# Reading a Nanobody Interface, Swap by Swap

The target is the DUF7768 domain-containing protein from unclassified Butyrivibrio.

Target sequence: MSRPLAYVTSAWSEDDIEAKETAIKYCRRLYQAGYSPICPLLLQKEFLDDDDNKEHKDRIDMAEELLRRSRVVVVCGKATDENVKTDIALAKRLGIVSTTLDGILNVDKKTK

Starting nanobody, numbered sequentially along the chain: EVQLVESGGGLVQAGGSLRLSCVASGITISDDLMAWYRQPPGNERDWVATITGRYTFYADSVKGRFTVSRDNAKNTLYLQMNSLEPEDTATYYCWDVTDDIWGQGTLVTVSS

Predicted starting complex, target first:
């Protein structure tokens, strides 16, 4: 069965371990809801230096390619940083729907 | 200056109705991802509803009783609350997720 791609965006944190653990929980919930989650915090941030201007721009270009293929952008958490705002802006430009994690988890909710 | 201001809260008997307003100034909310949250006394802030474009999503506890809507001409987000129960007692907040702006909250008290 096909699992639609869901682009997971959440605020970055100076505590890298905590931010990754939280992102894993978000992705787990989306997986359980029938999505294919992809999360830049758990992927591109692992091998790109966002403080380098070229690598920052390359990450944004990579995000655009991922967003073009995504069914939805899922904003996770109760705070929005510049990375989340950038992801929402890119999604809007590409015509990709952005929603909250709680919103998307209640779309096709049924008792087991 | 950018702000969201909630209003319409108050004391209401169980079974009653209230309509909350969230008026935006300094920004245009017509295409923004927006949400309503509530914080019951002594508890954490809980998700109530999300609106993105023309799609709306509701927590199970309010589905069928609450309706979120947006009036672009008045730059205002609404929450129509019907069949209120004492469990709906909380401070209600609007959140512009796109711009990361929270309102100050409006208190709703539902008496039996």
């Amino acid at each position: 069965m096909s699992r639609p791609l869901a682009y997971v965006t959440s605020a970055w944190s100076e505590d890298d371990i905590e931010a990754k653990e939280t992102a894993i929980k978000y992705c787990r919930r989306l997986y359980q809801a029938g999505y294919s989650p992809i999360c830049p915090l758990l992927l591109q941030k692992e091998f790109l230096d966002d403080d380098d201007n070229k690598e920052h721009k390359d990450r944004i270009d990579m995000a655009e390619e991922l967003l073009r293929r995504s069914r939805v952008v899922v904003v996770c958490g109760k705070a929005t940083d510049e990375n989340v705002k950038t992801d929402i802006a890119l999604a809007k430009r590409l015509g990709i729907v952005s929603t909250t994690l709680d919103g998307i988890l209640n779309v096709d909710k049924k008792t087991k | 200056e950018v702000q969201l201001v909630e209003s319409g809260g108050g004391l209401v008997q169980a079974g009653g109705s209230l309509r909350l307003s969230c008026v935006a100034s300094g920004i245009t909310i017509s295409d923004d991802l927006m949400a309503w949250y509530r914080q019951p006394p002594g508890n954490e802030r809980d998700w109530v509803a999300t609106i993105t474009g023309r799609y709306t999503f509701y927590a199970d506890s309010v589905k069928g009783r609450f309706t979120v809507s947006r009036d672009n001409a008045k730059n205002t987000l609404y929450l129509q609350m019907n069949s209120l129960e004492p469990e709906d007692t909380a401070t209600y907040y609007c959140w512009d997720v796109t711009d990361d702006i929270w309102g100050q909250g409006t208190l709703v008290t539902v008496s039996s």

Every structure and every binding outcome below is a computed prediction of interface quality, and none has been tested by experiment.

## Position 52 and the far end of CDR3

The first variant combines T to N at position 52, T to S at position 98 and D to N at position 100. The verdict on this trio is essentially unchanged predicted binding, so the starting design remains the parent. In CDR2, the side chain of T52 hydrogen-bonds to the backbone of the target's S98, and N52 does the same. In CDR3, T98 only grazes the target's K85 and I88, as does S98 after the swap. D100 hydrogen-bonds through its side chain to the backbone of the target's T80 and rests against that residue; N100 keeps both contacts. The binder's W102 also gains contact with the target's K78. A likely reason for the tie is that each swap replaces one polar side chain with another that can still hydrogen-bond.

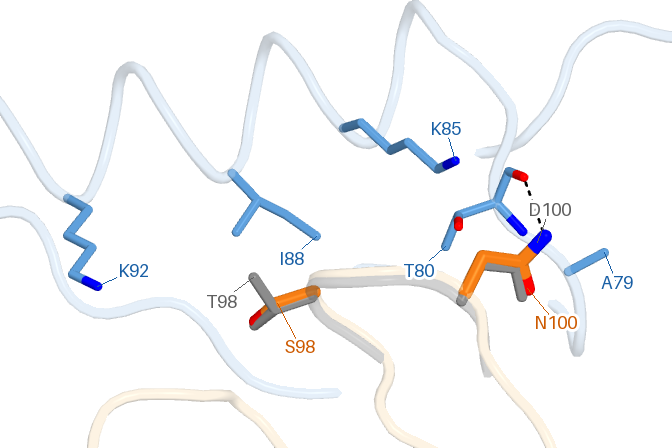
Close-up of T to N at position 52's companion swaps, T to S at position 98 and D to N at position 100, with the old side chains gray, the new ones orange and target residues A79, T80, K85, I88 and K92 blue. The close-ups each come from a single predicted structure, whose polar contacts are dashed; only those that persist from model to model count as bonds in the text.

The next variant takes the same parent and makes T to F at position 52, V to I at position 97 and D to A at position 100. Think of this trio as a large predicted downgrade to binding; the parent stays. Before the swaps, T52 and D100 hold the backbones of the target's S98 and T80, while V97 sits against the target's V75 and uses its own backbone to hydrogen-bond to T80. Afterward the model settles on no dependable arrangement, so the new contacts can't be read. One plausible contributor is that neither F52 nor A100 has a side chain able to replace the lost hydrogen bonds. The share owed to each swap is unknown.

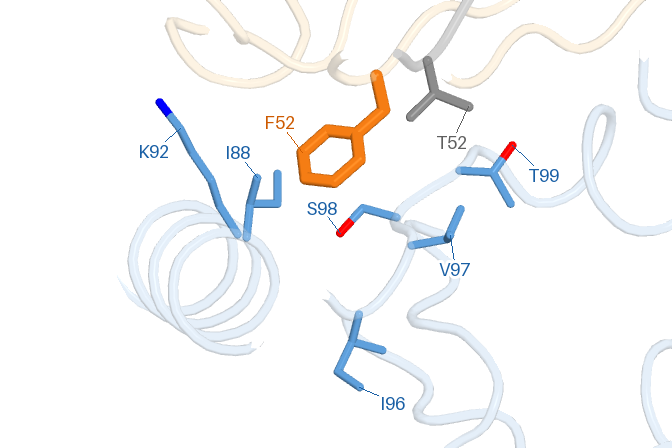
Close-up of T to F at position 52, with target residues I88, K92, I96, V97, S98 and T99.

## L33, T50 and the strand residues they meet

Now the parent receives L to T at position 33, F to N at position 57 and D to G at position 99. Predicted binding of the target by this binder deteriorates sharply, and the parent is kept. L33, in CDR1, lies against the target's V75, S98, T99 and T100. F57, in CDR2, covers the target's G103 and V107, and D99, in CDR3, lightly brushes K85. The modelled interface is no longer reliable once all three change. Two of the swaps put polar side chains where nonpolar ones made contact, which probably costs some of the water-shy surface between the partners.

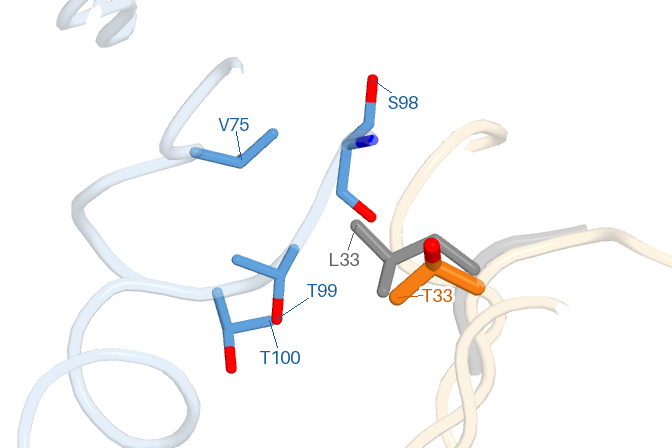
Close-up of L to T at position 33, laid onto the earlier design's pose, with target residues V75, S98, T99 and T100.

Another variant of that parent carries T to P at position 50, F to L at position 57 and D to T at position 100. The thing to know about this trio is that it is predicted to weaken the interaction with the target severely. The parent does not change. T50 hydrogen-bonds to the target's T100, F57 lies over G103 and V107, and D100 holds the backbone of T80. None of these contacts can be confirmed after the swaps, because the predicted placement is uncertain. P50 has no side-chain hydroxyl, so it can't remake the bond to T100, and that may be part of the loss.

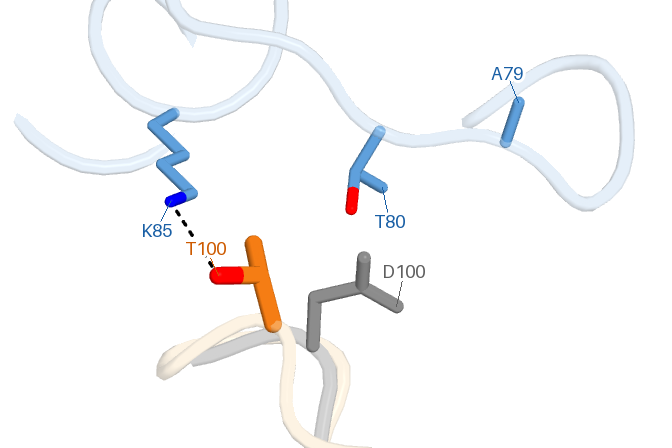
Close-up of D to T at position 100, with target residues A79, T80 and K85.

## Position 57 and the G103 surface

Here the parent takes D to I at position 32, F to W at position 57 and D to N at position 100. The binding outlook for this trio is likely positive, with a plain predicted gain, and the variant becomes the new parent. From here on, the binder carries I32, W57 and N100.

The gain comes despite a sacrifice. D32 makes a salt bridge with the target's K92, and I32 merely touches that lysine. W57 keeps F57's contacts with the target's G103 and V107 and adds V97 and T99. N100 keeps its hydrogen bond to the backbone of T80 and now also meets A79. Elsewhere, W95 reaches T80, D99 forms a salt bridge with K85, and W102 touches K78, while L33 loses T100 and T52 loses its bond to S98. Tryptophan's larger aromatic surface probably helps at position 57, but the three swaps arrive together and can't be credited separately.

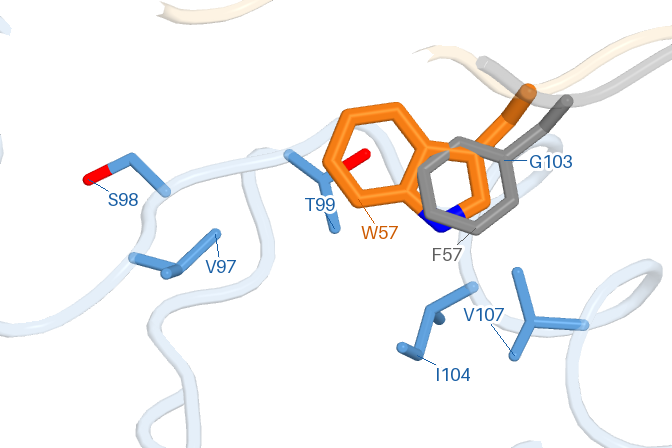
Close-up of F to W at position 57, with target residues V97, S98, T99, G103, I104 and V107.

The new parent is next given L to S at position 33, Y to L at position 55 and Y to I at position 58. The verdict on this trio is greatly reduced predicted binding, so the parent holds. L33 rests against the target's V75, S98 and T99, Y55 against V97, and Y58 only skims N106. With the swaps in place, no trustworthy arrangement emerges. S33 is small and polar, a poor replacement for leucine's nonpolar contact, which may account for some of the damage.

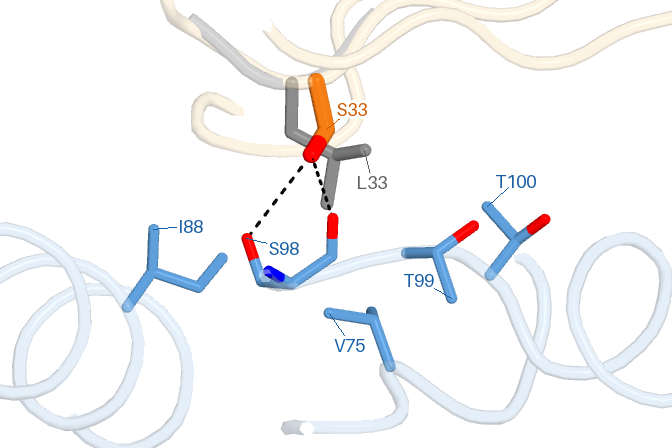
Close-up of L to S at position 33, with target residues V75, I88, S98, T99 and T100.

The same parent then takes W to V at position 57, Y to Q at position 58 and D to S at position 99. Think of the combination as a large predicted downgrade to binding; the parent is unchanged. W57 spans the target's V97, T99, G103 and V107, and D99 pairs with the positive charge of K85. Y58 has little contact to lose. The model can't place the changed binder with confidence. V57 offers far less surface than tryptophan, and S99 has no charge to offer K85, so either could plausibly contribute.

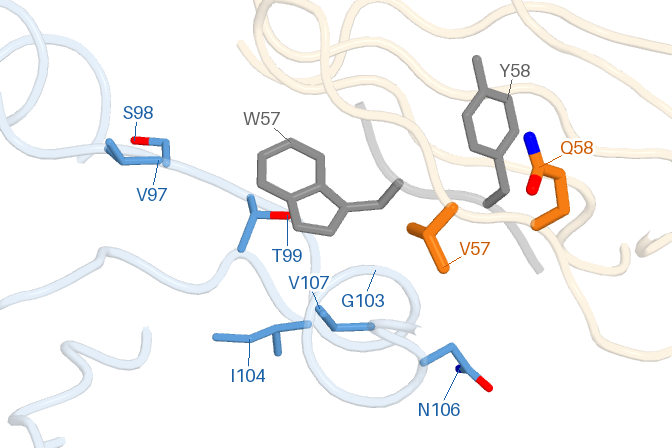
Close-up of W to V at position 57 and Y to Q at position 58, with target residues V97, S98, T99, G103, I104, N106 and V107.

## CDR3 along K78 to I88

This variant of the parent has L to F at position 33, W to L at position 95 and V to I at position 97. Its predicted binding of the target deteriorates severely, and the parent remains in place. L33 lies on the target's V75, S98 and T99. W95 covers K78, A79 and T80, while V97 sits against V75 and hydrogen-bonds to T80 through its backbone. The altered interface has no dependable model. W to L at position 95 gives up a broad aromatic surface, a possible cause, though the trio doesn't isolate it.

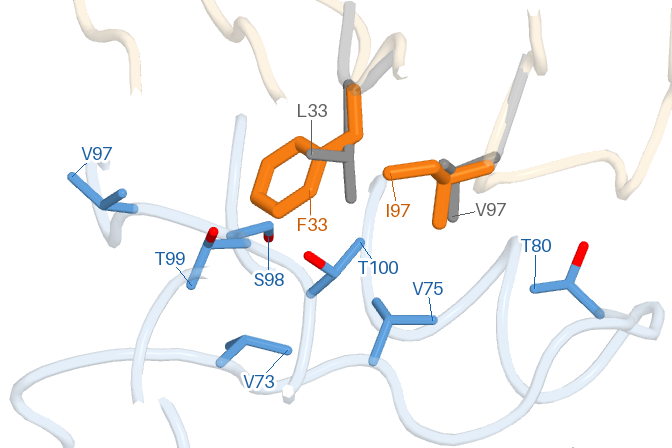
Close-up of L to F at position 33 and V to I at position 97, laid onto the earlier design's pose, with target residues V73, V75, T80, V97, S98, T99 and T100.

Next come A to G at position 59, V to T at position 97 and T to L at position 98, again in the parent. The thing to know about these swaps is that together they are predicted to weaken the interaction with the target drastically. The parent is retained. A59 has no steady contact with the target, V97 meets V75 and T80 as before, and T98 rests against I88. After the change, the predicted pose is too uncertain to read. The contacts don't show which swap matters most.

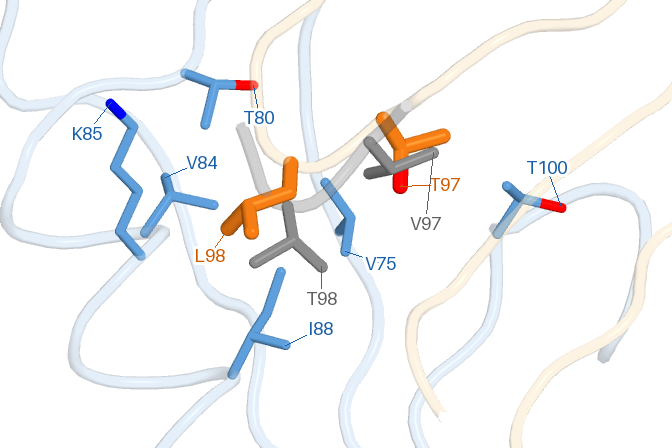
Close-up of V to T at position 97 and T to L at position 98, with target residues V75, T80, V84, K85, I88 and T100.

The parent now receives Y to L at position 58, V to H at position 97 and D to E at position 99. The binding outlook is likely negative, by a large predicted margin, and the parent stands. Y58 skims the target's N106, V97 contacts V75 and T80, and D99 makes its salt bridge with K85. None of this can be traced reliably in the variant. E99 keeps the negative charge, so charge loss can't explain the result. H97, larger and more polar than valine, may suit V75 poorly.

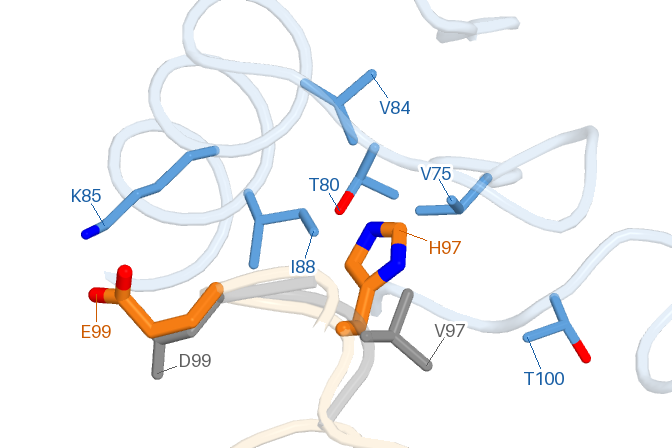
Close-up of V to H at position 97 and D to E at position 99, laid onto the earlier design's pose, with target residues V75, T80, V84, K85, I88 and T100.

Another trio follows in the parent: Y to N at position 58, A to V at position 59 and N to E at position 100. The verdict is far poorer predicted binding, and the parent is not replaced. Y58 and A59 contribute little direct contact. N100 does more, resting against the target's A79 and T80 and hydrogen-bonding to the backbone of T80. The variant yields no settled arrangement. Since the original D100 was also negatively charged, E100's extra length is a likelier problem than its charge, though this remains an inference.

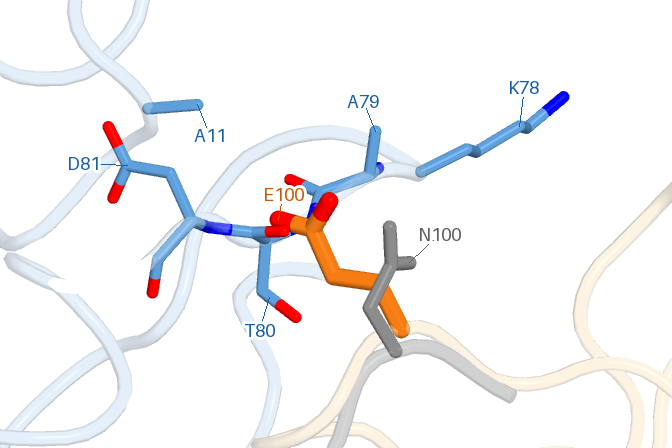
Close-up of N to E at position 100, laid onto the earlier design's pose, with target residues A11, K78, A79, T80 and D81.

## CDR2 and CDR3 at either end of the site

The parent next takes T to S at position 52, W to F at position 57 and N to D at position 100. Think of this trio as a plain predicted downgrade to binding; the parent stays. Here the new contacts can be read. S52 hydrogen-bonds to the backbone of the target's S98, which T52 only brushes in this parent. D100 keeps all of N100's contacts with A79 and T80. F57 still meets T99, G103 and V107 but loses V97, consistent with its smaller size. Contacts also vanish between T50 and T100, W95 and T80, and W102 and K78. The losses outnumber the regained bond, but no single swap can be blamed.

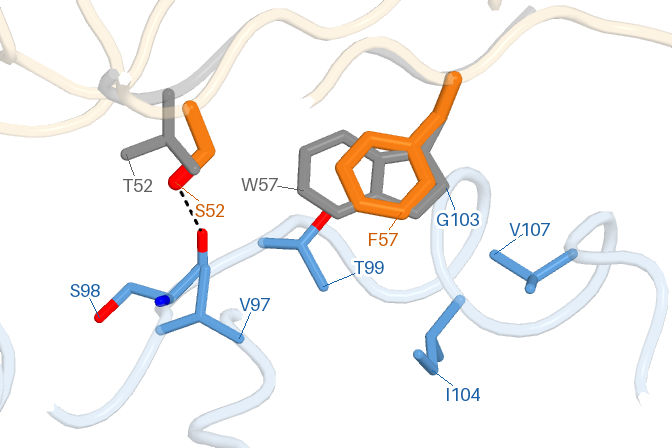
Close-up of T to S at position 52 and W to F at position 57, with target residues V97, S98, T99, G103, I104 and V107.

In the following variant, the parent carries Y to T at position 58, T to L at position 98 and N to L at position 100. Predicted binding of the target falls steeply, and the parent is kept. Y58 barely meets N106, T98 rests against I88, and N100 holds the backbone of T80 while contacting A79. The model finds no convincing placement afterward. L100 can't form a side-chain hydrogen bond, which probably hurts at T80.

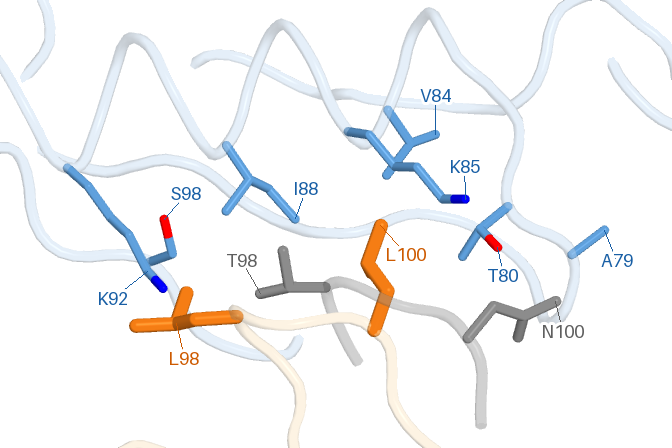
Close-up of T to L at position 98 and N to L at position 100, with target residues A79, T80, V84, K85, I88, K92 and S98.

The parent is then changed by L to V at position 33, W to N at position 57 and N to A at position 100. The thing to know about this set is that it is predicted to weaken the interaction with the target profoundly. The parent survives. L33 touches the target's V75, S98 and T99; W57 covers V97, T99, G103 and V107; N100 binds T80 and meets A79. The variant's own contacts are too uncertain to describe. All three replacements are smaller, so lost contact surface is a reasonable inference.

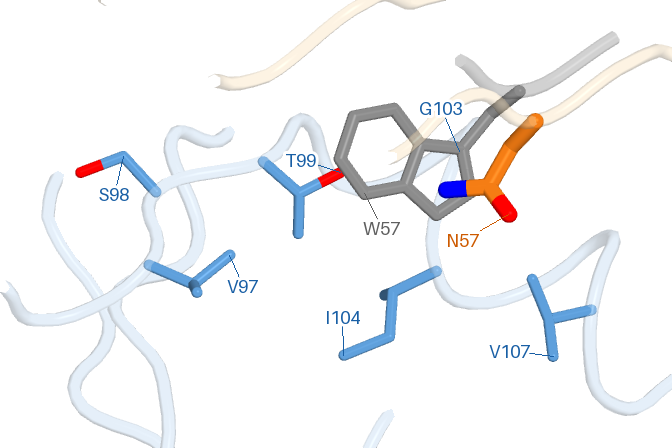
Close-up of W to N at position 57, with target residues V97, S98, T99, G103, I104 and V107.

## CDR1 and its neighbors in CDR2

One variant of the parent has D to E at position 31, L to D at position 33 and Y to D at position 55. The binding outlook is likely negative, again by a large predicted margin, and the parent is unchanged. D31 has no steady contact with the target, L33 lies on V75, S98 and T99, and Y55 rests on V97. The modelled arrangement is unreliable after the swaps. Placing negative charges at 33 and 55, beside the nonpolar V75 and V97, is a probable source of trouble.

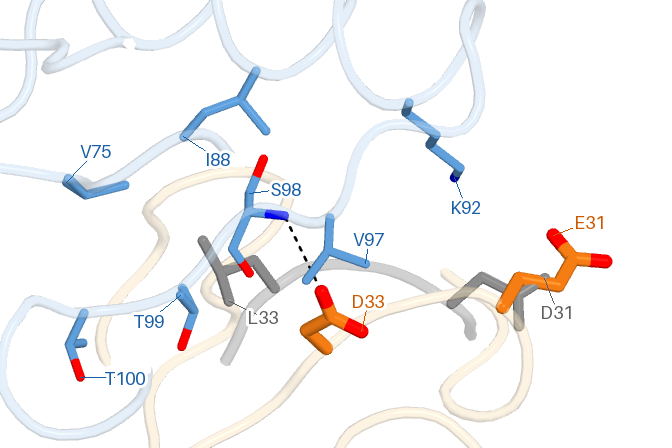
Close-up of D to E at position 31 and L to D at position 33, with target residues V75, I88, K92, V97, S98, T99 and T100.

Another has D to N at position 31, L to F at position 33 and Y to L at position 55. The verdict on this trio is improved predicted binding, a plain gain, and it becomes the parent. N31 now rests against the target's K92, where D31 had no steady contact. F33 keeps V75, S98 and T99 and adds I88 and T100, while L55 retains Y55's contact with V97. T52 regains its hydrogen bond to the backbone of S98, and T98 reaches K85. T50 loses its packing against T100. Phenylalanine's larger nonpolar surface probably helps at 33, but the credit is shared. F33 and L55 each appeared earlier in a failing trio, so neither swap appears harmful in every setting.

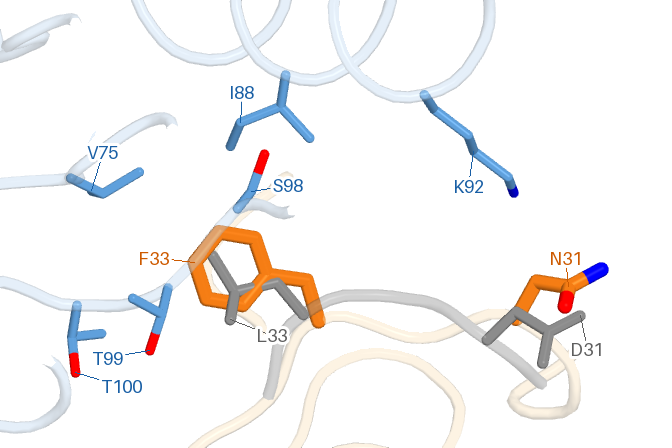
Close-up of D to N at position 31 and L to F at position 33, with target residues V75, I88, K92, S98, T99 and T100.

This last parent is the best design overall, predicted to bind far better than the start, with moderate confidence in its interface.

Best design: EVQLVESGGGLVQAGGSLRLSCVASGITISNIFMAWYRQPPGNERDWVATITGRLTWYADSVKGRFTVSRDNAKNTLYLQMNSLEPEDTATYYCWDVTDNIWGQGTLVTVSS

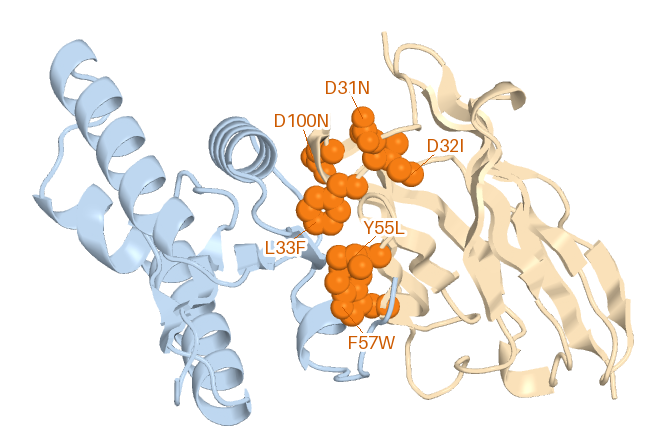
The whole complex of the best design, with the target pale blue, the binder pale orange and the side chains that differ from the start shown as orange spheres.

## What this target wants from a binder

The predictions favor a broad nonpolar side chain at position 33, facing the target's V75, I88 and the strand from S98 to T100. Phenylalanine belongs to the best design and leucine serves the earlier parents; threonine, serine, valine and aspartate appear only in failing trios. At position 57, they favor a large aromatic residue over V97, T99 and G103. Tryptophan appears in both gains, phenylalanine is workable, and asparagine, leucine and valine occur only in large losses.

Position 100 favors a compact side chain that can hydrogen-bond to the backbone of T80. Asparagine and aspartate both make that contact, while alanine, leucine, threonine and glutamate accompany failures. Keeping D99 opposite K85 is prudent, since glycine, serine and even glutamate fare badly in combination. V97 and W95 also look worth preserving, though no swap at either is tested alone. At position 52, a small polar residue can reach the backbone of S98. Near K92, the gains come with I32 and N31, so a salt bridge there seems dispensable.

The main things to avoid are polar or charged side chains against V75, shrinking the aromatic at 57, and losing the hydrogen bond at T80. Position 58 calls for caution: every swap there sits in a failing trio, yet its slight contact with N106 doesn't explain why. Because the swaps came in threes, these are preferences to test one at a time, not settled rules.